Engineer: The target is a DUF6883 domain-containing protein from Methylobacterium: MFSDGERRRAYVPLAKVTRYLPCLDNGPEAAAKAAFFVRFGFDPRRPEDLIVALQRPATENSIREIWSDEWGLHFEVEGPLLTPDGRAPKTRTSWMQAHERMSPPRLITAFPI

The starting design is an 88-residue minibinder: NKKRARITIEFTDGTLRMRLEEPVNEKEFELLADLAEMLFEIAKKLDKKKRKELMAEVMKKIRELEKQGASVEEITAEIIKLLEEVAQ

The predicted pose of the binder on its target:
Amino acid sequence: MFSDGERRRAYVPLAKVTRYLPCLDNGPEAAAKAAFFVRFGFDPRRPEDLIVALQRPATENSIREIWSDEWGLHFEVEGPLLTPDGRAPKTRTSWMQAHERMSPPRLITAFPI
Amino acid sequence: NKKRARITIEFTDGTLRMRLEEPVNEKEFELLADLAEMLFEIAKKLDKKKRKELMAEVMKKIRELEKQGASVEEITAEIIKLLEEVAQ
């Protein structure tokens, strides 16, 4: 059981930042997510800024939903995302940790609310 | 008072979902996460009718405990006890 500080070890895969979130252009949802991050001051040339910002919600924001399925334990948090422009929009992020809990939770998606 | 847990649990489409109306701290999250995994494992093995009955019984108990002002710790302990009886 890796429960102590498991949310503090949550991570954002680089592919989510550079490829999955901005590159989920296979539909209107993906385009809206990319516009959201750029709108609030994230520079596409500095993906590390978004990685750091997205990792904070896992520990600092309120958990709104927990769910379990075949893949693992999921949780969804809501609260301000610290953004370069300072507006800190309310953002929902979802995270998943596989049932065996050998890896920390990882980001699945992030979007504005 | 503002810290009262308000917990809604349902099982739909192969997924056990738990919605939380109030913020929870890390200990409360761990208890609720353990409960969610346990309830998922039990509920997924039941046929649809028995699953619906289980979920209704769980929610009835949760609502009673919430009305009494029970903490997340007390709620999770009581539901786990109920689930252990069902699993026998």

How does it sit?

Analyst: All structures and outcomes here are computed, not measured. The binder's second strand pairs with the target's strand through backbone hydrogen bonds to R64, I66 and S68. Its first helix covers target I63, I66, L73 and F75, with acidic side chains reaching R101.

Engineer: The first trial is R19F+F29Y+A33S. Binder R19 forms a salt bridge with target E65, F29 rests against R7, I63, I66 and F75, and A33 touches L73. Does it exceed, match or fall short of the start?

Analyst: Its predicted binding falls short. All three keep their neighbours, but the salt bridge goes, and adding hydroxyls to a greasy patch may also cost something.

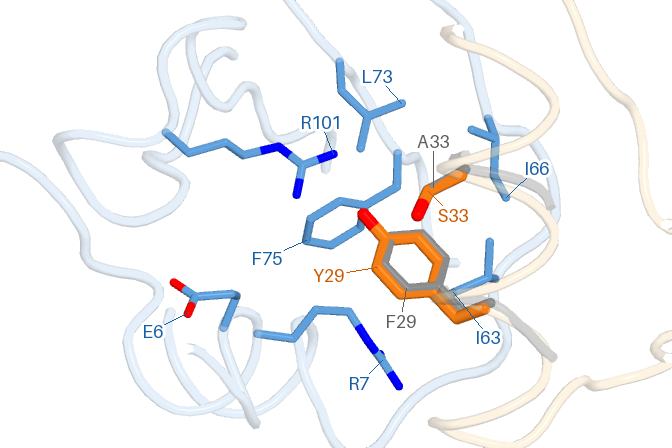
F29Y and A33S near target I63, I66, L73 and F75, with old side chains gray, new ones orange and target residues blue. Each close-up shows one of several predicted models, with close polar atoms joined by dashes; the text follows the consensus of the predictions, so the two can differ.

Engineer: Does P23D+A33W+F40N push affinity up or down? P23 grazes target S62, A33 touches L73, and F40 lies against S68, D69 and E70.

Analyst: Up, as modelled, so this becomes the baseline. D23 hydrogen-bonds to S62 and N40 to S68, while W33 spreads across target I66, L73 and F75 and bonds to Q97. Better polar pairing and more buried surface could both contribute.

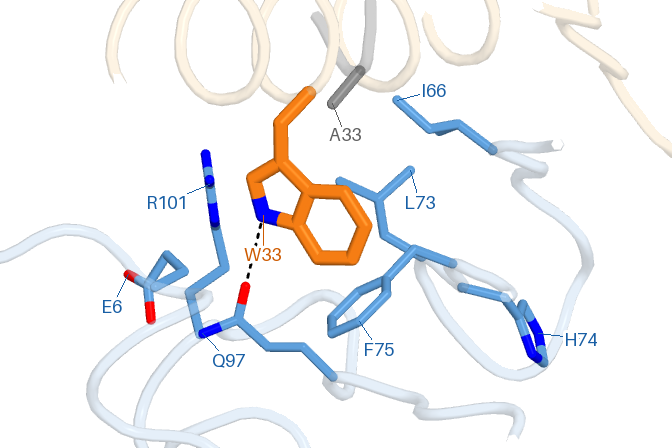
A33W beside target I66, L73, F75 and Q97.

Engineer: Does E21Q+E22I+E26L impair binding? Only E26 has a steady partner, salt-bridging target R8.

Analyst: Yes, the prediction is far worse, with no reliable placement of the binder. Removing an acid beside the target's arginines is a plausible cause, though three charges disappear together.

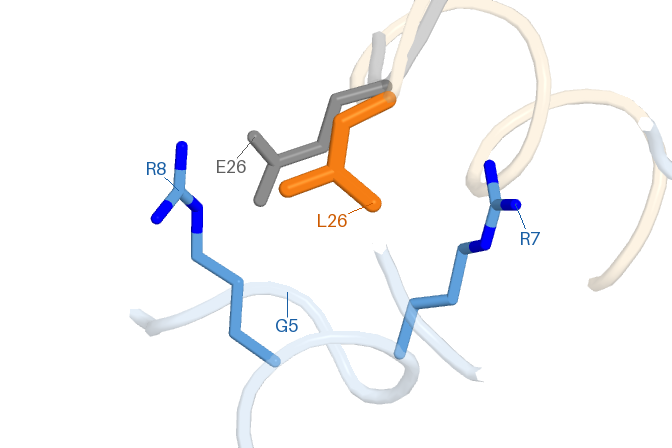
E26L overlaid on the earlier design's pose, near target R7 and R8.

Engineer: True or false: L16M+M18I boosts affinity. The old residues make backbone bonds to target S68 and I66 respectively, and M18 also leans on I66.

Analyst: True, computed affinity rises, and both carry forward. The backbone bonds persist, and binder N40 gains one to S68's backbone. Isoleucine favours strands and may steady the pairing.

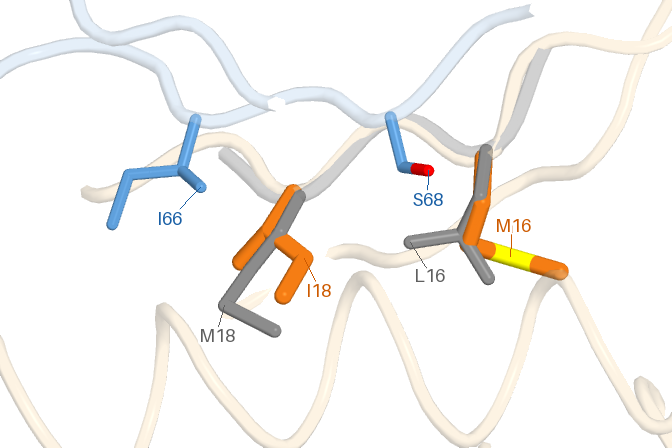
L16M and M18I opposite target I66 and S68.

Engineer: With R19H+L39T, does the binder hold on differently? R19 lies against target E65, and L39 has no lasting contact.

Analyst: Yes, it is predicted to lose much of its hold. H19 hydrogen-bonds to E65, but binder N40 loses its bond to S68's backbone. Threonine might weaken the helix, or histidine might replace arginine poorly.

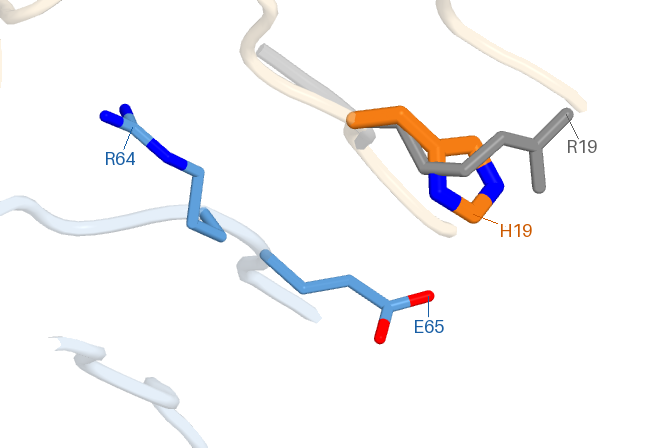
R19H beside target R64 and E65.

Engineer: How does M16L+L20I+E30N+W33L compare with the baseline? M16 and L20 pair with the target strand, E30 bonds to target E6's backbone, and W33 covers the L73 patch.

Analyst: It falls far short in the prediction. Strand pairing survives, but N30 only brushes the target's N-terminus, L33 touches F2 and I66, and binder D34 loses its salt bridge to R101. The helix may sit less well, with no single replacement clearly responsible.

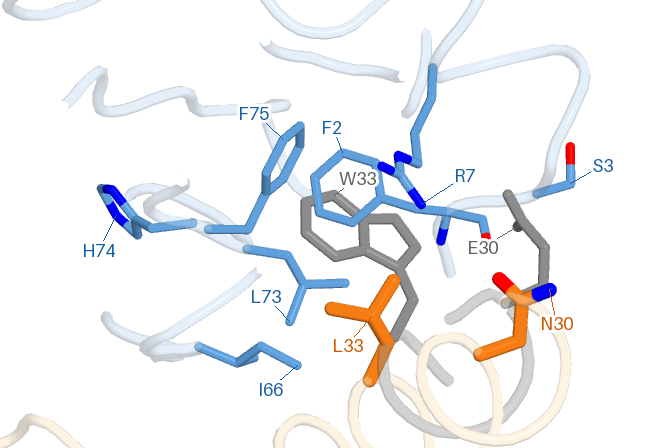
W33L and E30N near target F2, S3, I66 and L73.

Engineer: Up or down for R17Q+L32I? R17 salt-bridges target E65 and lies on W67, while L32 touches I66.

Analyst: Sharply down, as computed. Q17 keeps W67 and I32 keeps I66, but the charge pair is gone. That loss probably matters, though isoleucine also suits helices less than leucine does.

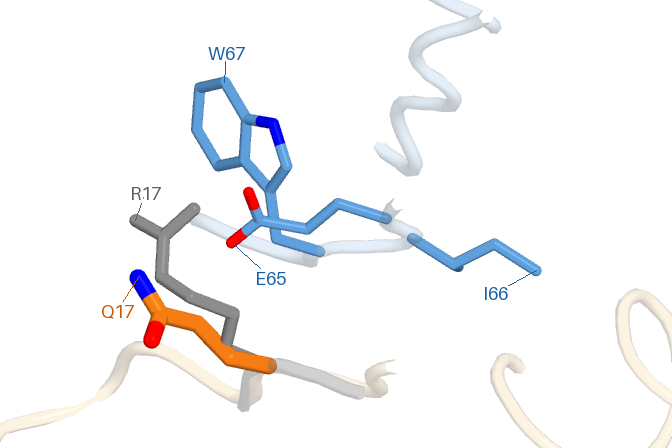
R17Q beside target E65 and W67.

Engineer: Does M16L+M55I impair binding? M16 bonds to target S68 through its backbone, and M55 has no steady contact.

Analyst: No, predicted binding is about unchanged, and the baseline stays. L16 makes the same bond, which needs no particular side chain. This hints that M18I mattered more in the earlier gain.

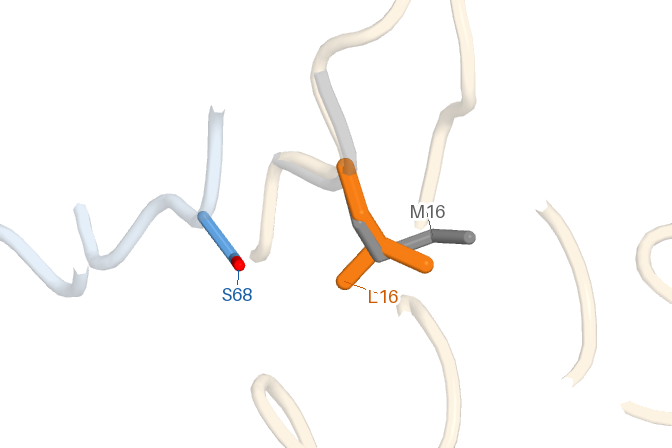
M16L opposite target S68.

Engineer: True or false: G14L+I18Y+L31F+E37K raises affinity. G14 skims target S68 through E70, I18 pairs with I66, L31 has no regular partner, and E37 bonds to S68 and H99.

Analyst: False, modelled affinity drops steeply. Y18 keeps the pairing, but K37 retains only contact with L73, and the salt bridge from binder D34 to R101 disappears. A positive charge near R101 is one likely problem among these replacements.

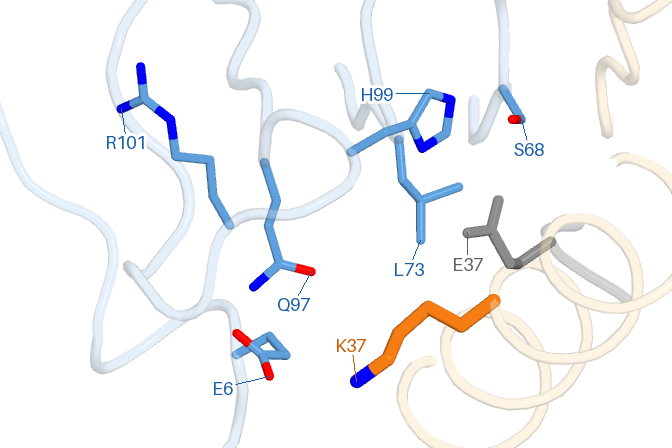
E37K near target S68, L73, H99 and R101.

Engineer: Does N25T+W33L+A43F change the hold? Only W33 steadily touches the target, at I66, L73, H74, F75 and Q97.

Analyst: Yes, the predicted hold weakens. L33 reaches just F2 and I66, while T25 and F43 stay clear. Lost coverage could contribute, but so could the other replacements acting on the binder's fold.

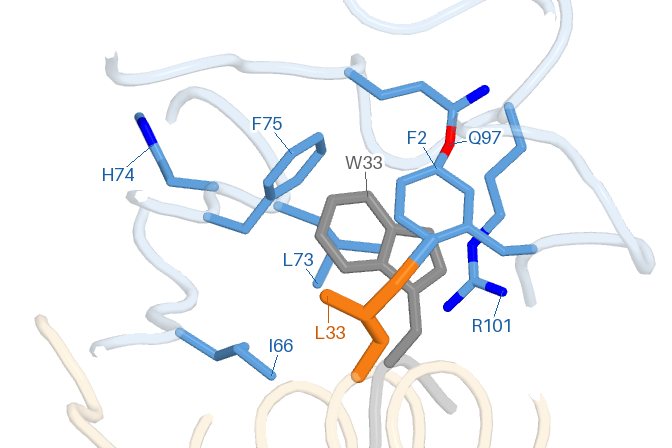
W33L near target F2, I66, L73 and Q97.

Engineer: Does V24I+W33L+K50E+E78A exceed, match or trail the baseline? V24 grazes target R7 and I63, W33 covers the same patch, and K50 and E78 lack steady contacts.

Analyst: It exceeds it in the prediction and becomes the baseline. I24 and binder L20 settle against I63, L33 now meets L73 and R101, and binder E26 salt-bridges R7, although M16 loses its bond to S68. Tryptophan is therefore dispensable here, and better packing around I63 may compensate.

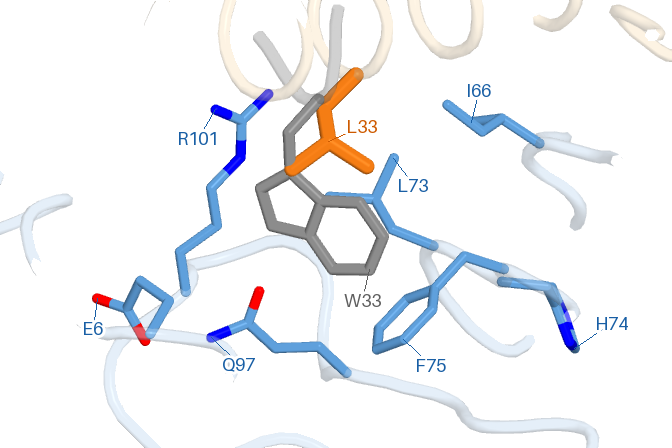
W33L beside target L73, F75 and R101.

Engineer: Which way does R19S+F29L+E30D move affinity? R19 touches target E65, F29 sits among R7, I63, I66 and F75, and E30 skims M1, S3 and R101.

Analyst: Far down, the model suggests. S19 scarcely reaches E65, L29 loses R7 and F75, and D30 touches M1. The salt bridges from binder E26 and D34 also vanish. These smaller side chains probably underfill the interface.

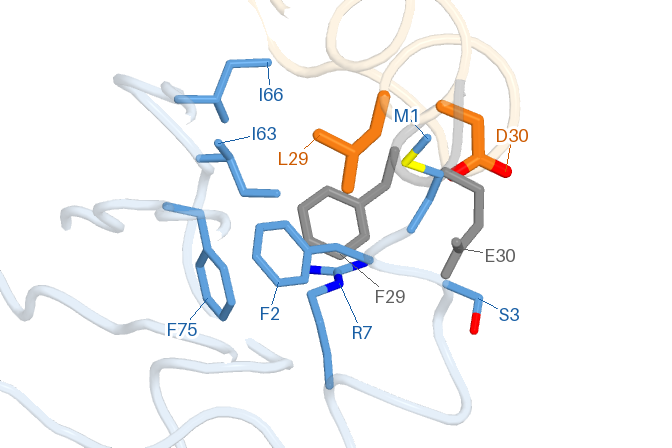
F29L and E30D near target M1, R7, I63 and F75.

Engineer: Does R6K+K44Q impair binding? Neither binder residue has a lasting target contact.

Analyst: No, computed binding is left intact, and the baseline stays. Binder R19 gains a salt bridge to E65, but the new residues remain off the interface, where mild polar exchanges seem tolerated.

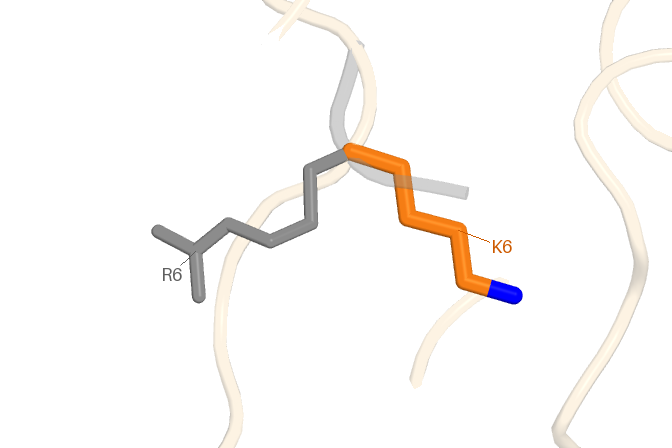
R6K, with no target residue close enough to draw.

Engineer: True or false: K44Q+I79M boosts affinity. Neither K44 nor I79 steadily touches the target.

Analyst: False, predicted affinity falls heavily. Neither gains a partner, yet binder L20, L33 and A36 lose packing against the target. Since K44Q was tolerated alongside R6K, suspicion falls on I79M, perhaps through the binder's own packing.

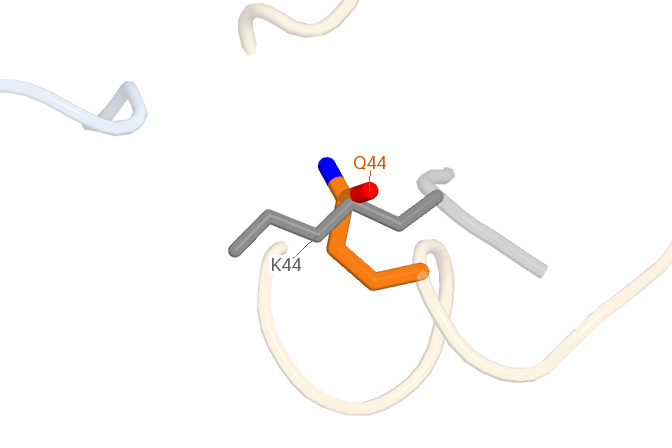
K44Q, with no target residue near enough to show.

Engineer: Does E21I+I24K+E26S+F29W alter the hold? E21 brushes target R64, I24 touches I63, E26 salt-bridges R7, and F29 fills its site by F75.

Analyst: Yes, it is predicted to be far weaker, without a trustworthy pose. Losing the acid, placing lysine by I63 and enlarging the ring are all possible causes.

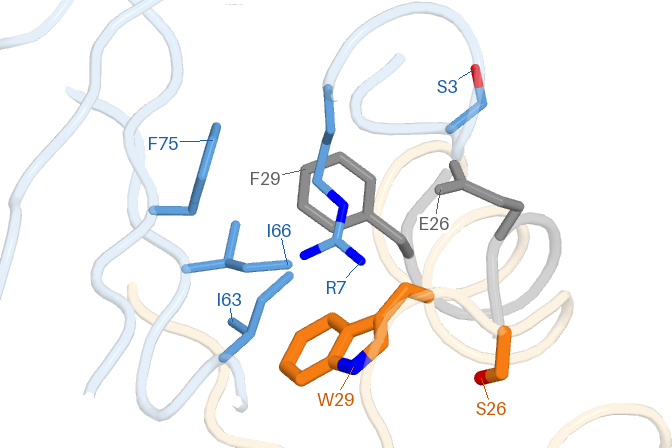
F29W and E26S near target R7, I63 and F75.

Engineer: Where does R17Y+E22Y+E26W+L33E stand against the baseline? R17 and E26 salt-bridge target E65 and R7, E22 grazes I63 and R64, and L33 touches L73 and R101.

Analyst: Far short, as modelled, and the placement is again too uncertain to read contacts. Removing both charge pairs while putting an acid beside greasy L73 could explain it.

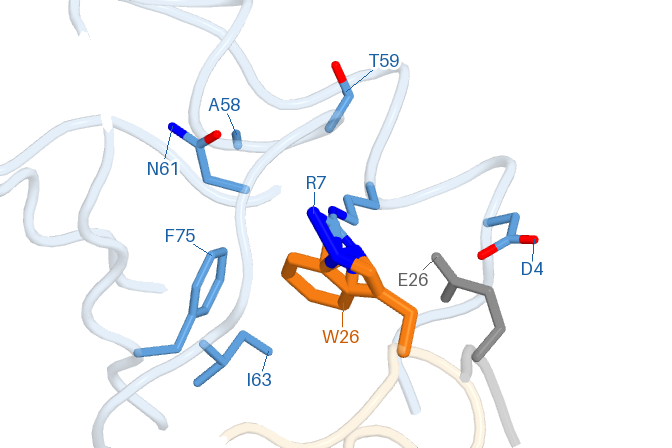
E26W near target D4, R7 and I63.

Engineer: Up or down for L20I+F29L+E37K? L20 touches target I63 and R64, F29 reaches R7 and F75, and E37 bonds to H99 and R101.

Analyst: Down, in the prediction. I20 keeps its backbone bond but trades I63 for I66, L29 again loses R7 and F75, and K37 faces the like charge of R101. Repulsion and poorer packing probably combine.

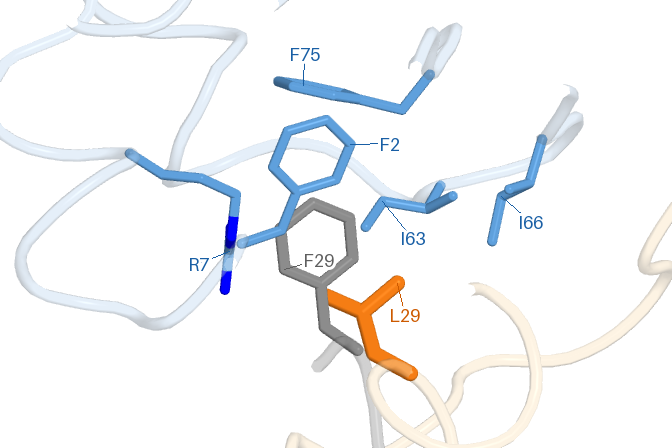
F29L near target F2, R7, I63 and F75.

Engineer: Which design comes out best overall?

Analyst: The one carrying L16M+M18I+P23D+V24I+A33L+F40N+K50E+E78A, with a confidently modelled interface and predicted binding far better than the start's: NKKRARITIEFTDGTMRIRLEEDINEKEFELLLDLAEMLNEIAKKLDKKERKELMAEVMKKIRELEKQGASVEEITAAIIKLLEEVAQ

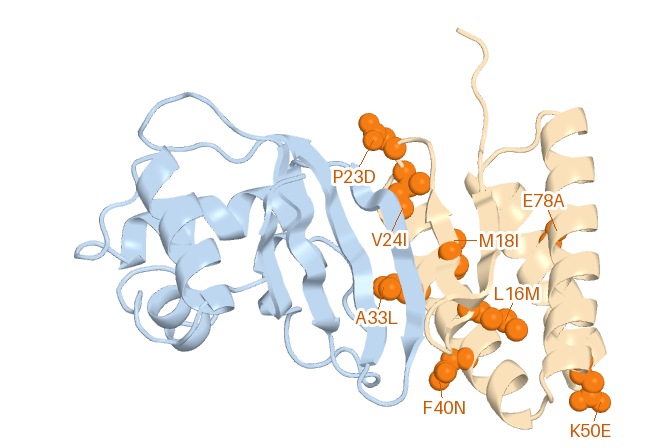
The final complex, with the target pale blue, the binder pale orange and side chains that differ from the start as orange spheres.

Engineer: What does this target want from a binder?

Analyst: The predictions favor a strand pairing with target R64 and I66 through binder positions 20 and 18, with arginines at 17 and 19 beside E65. They favor hydrophobic side chains over target I63, I66, L73 and F75: I18, L20, I24, F29, L32 and, depending on its companions, leucine or tryptophan at 33. Around these, binder E26 meets R7, D34 and E37 meet R101, D23 meets S62 and R64, and N40 lies against S68.

They disfavor lysine at 37, removing the acid at 26, and replacing R17, R19 or F29. Even I79, outside the interface, seems best left alone. Every trial combines replacements, so these preferences for individual residues remain inferences.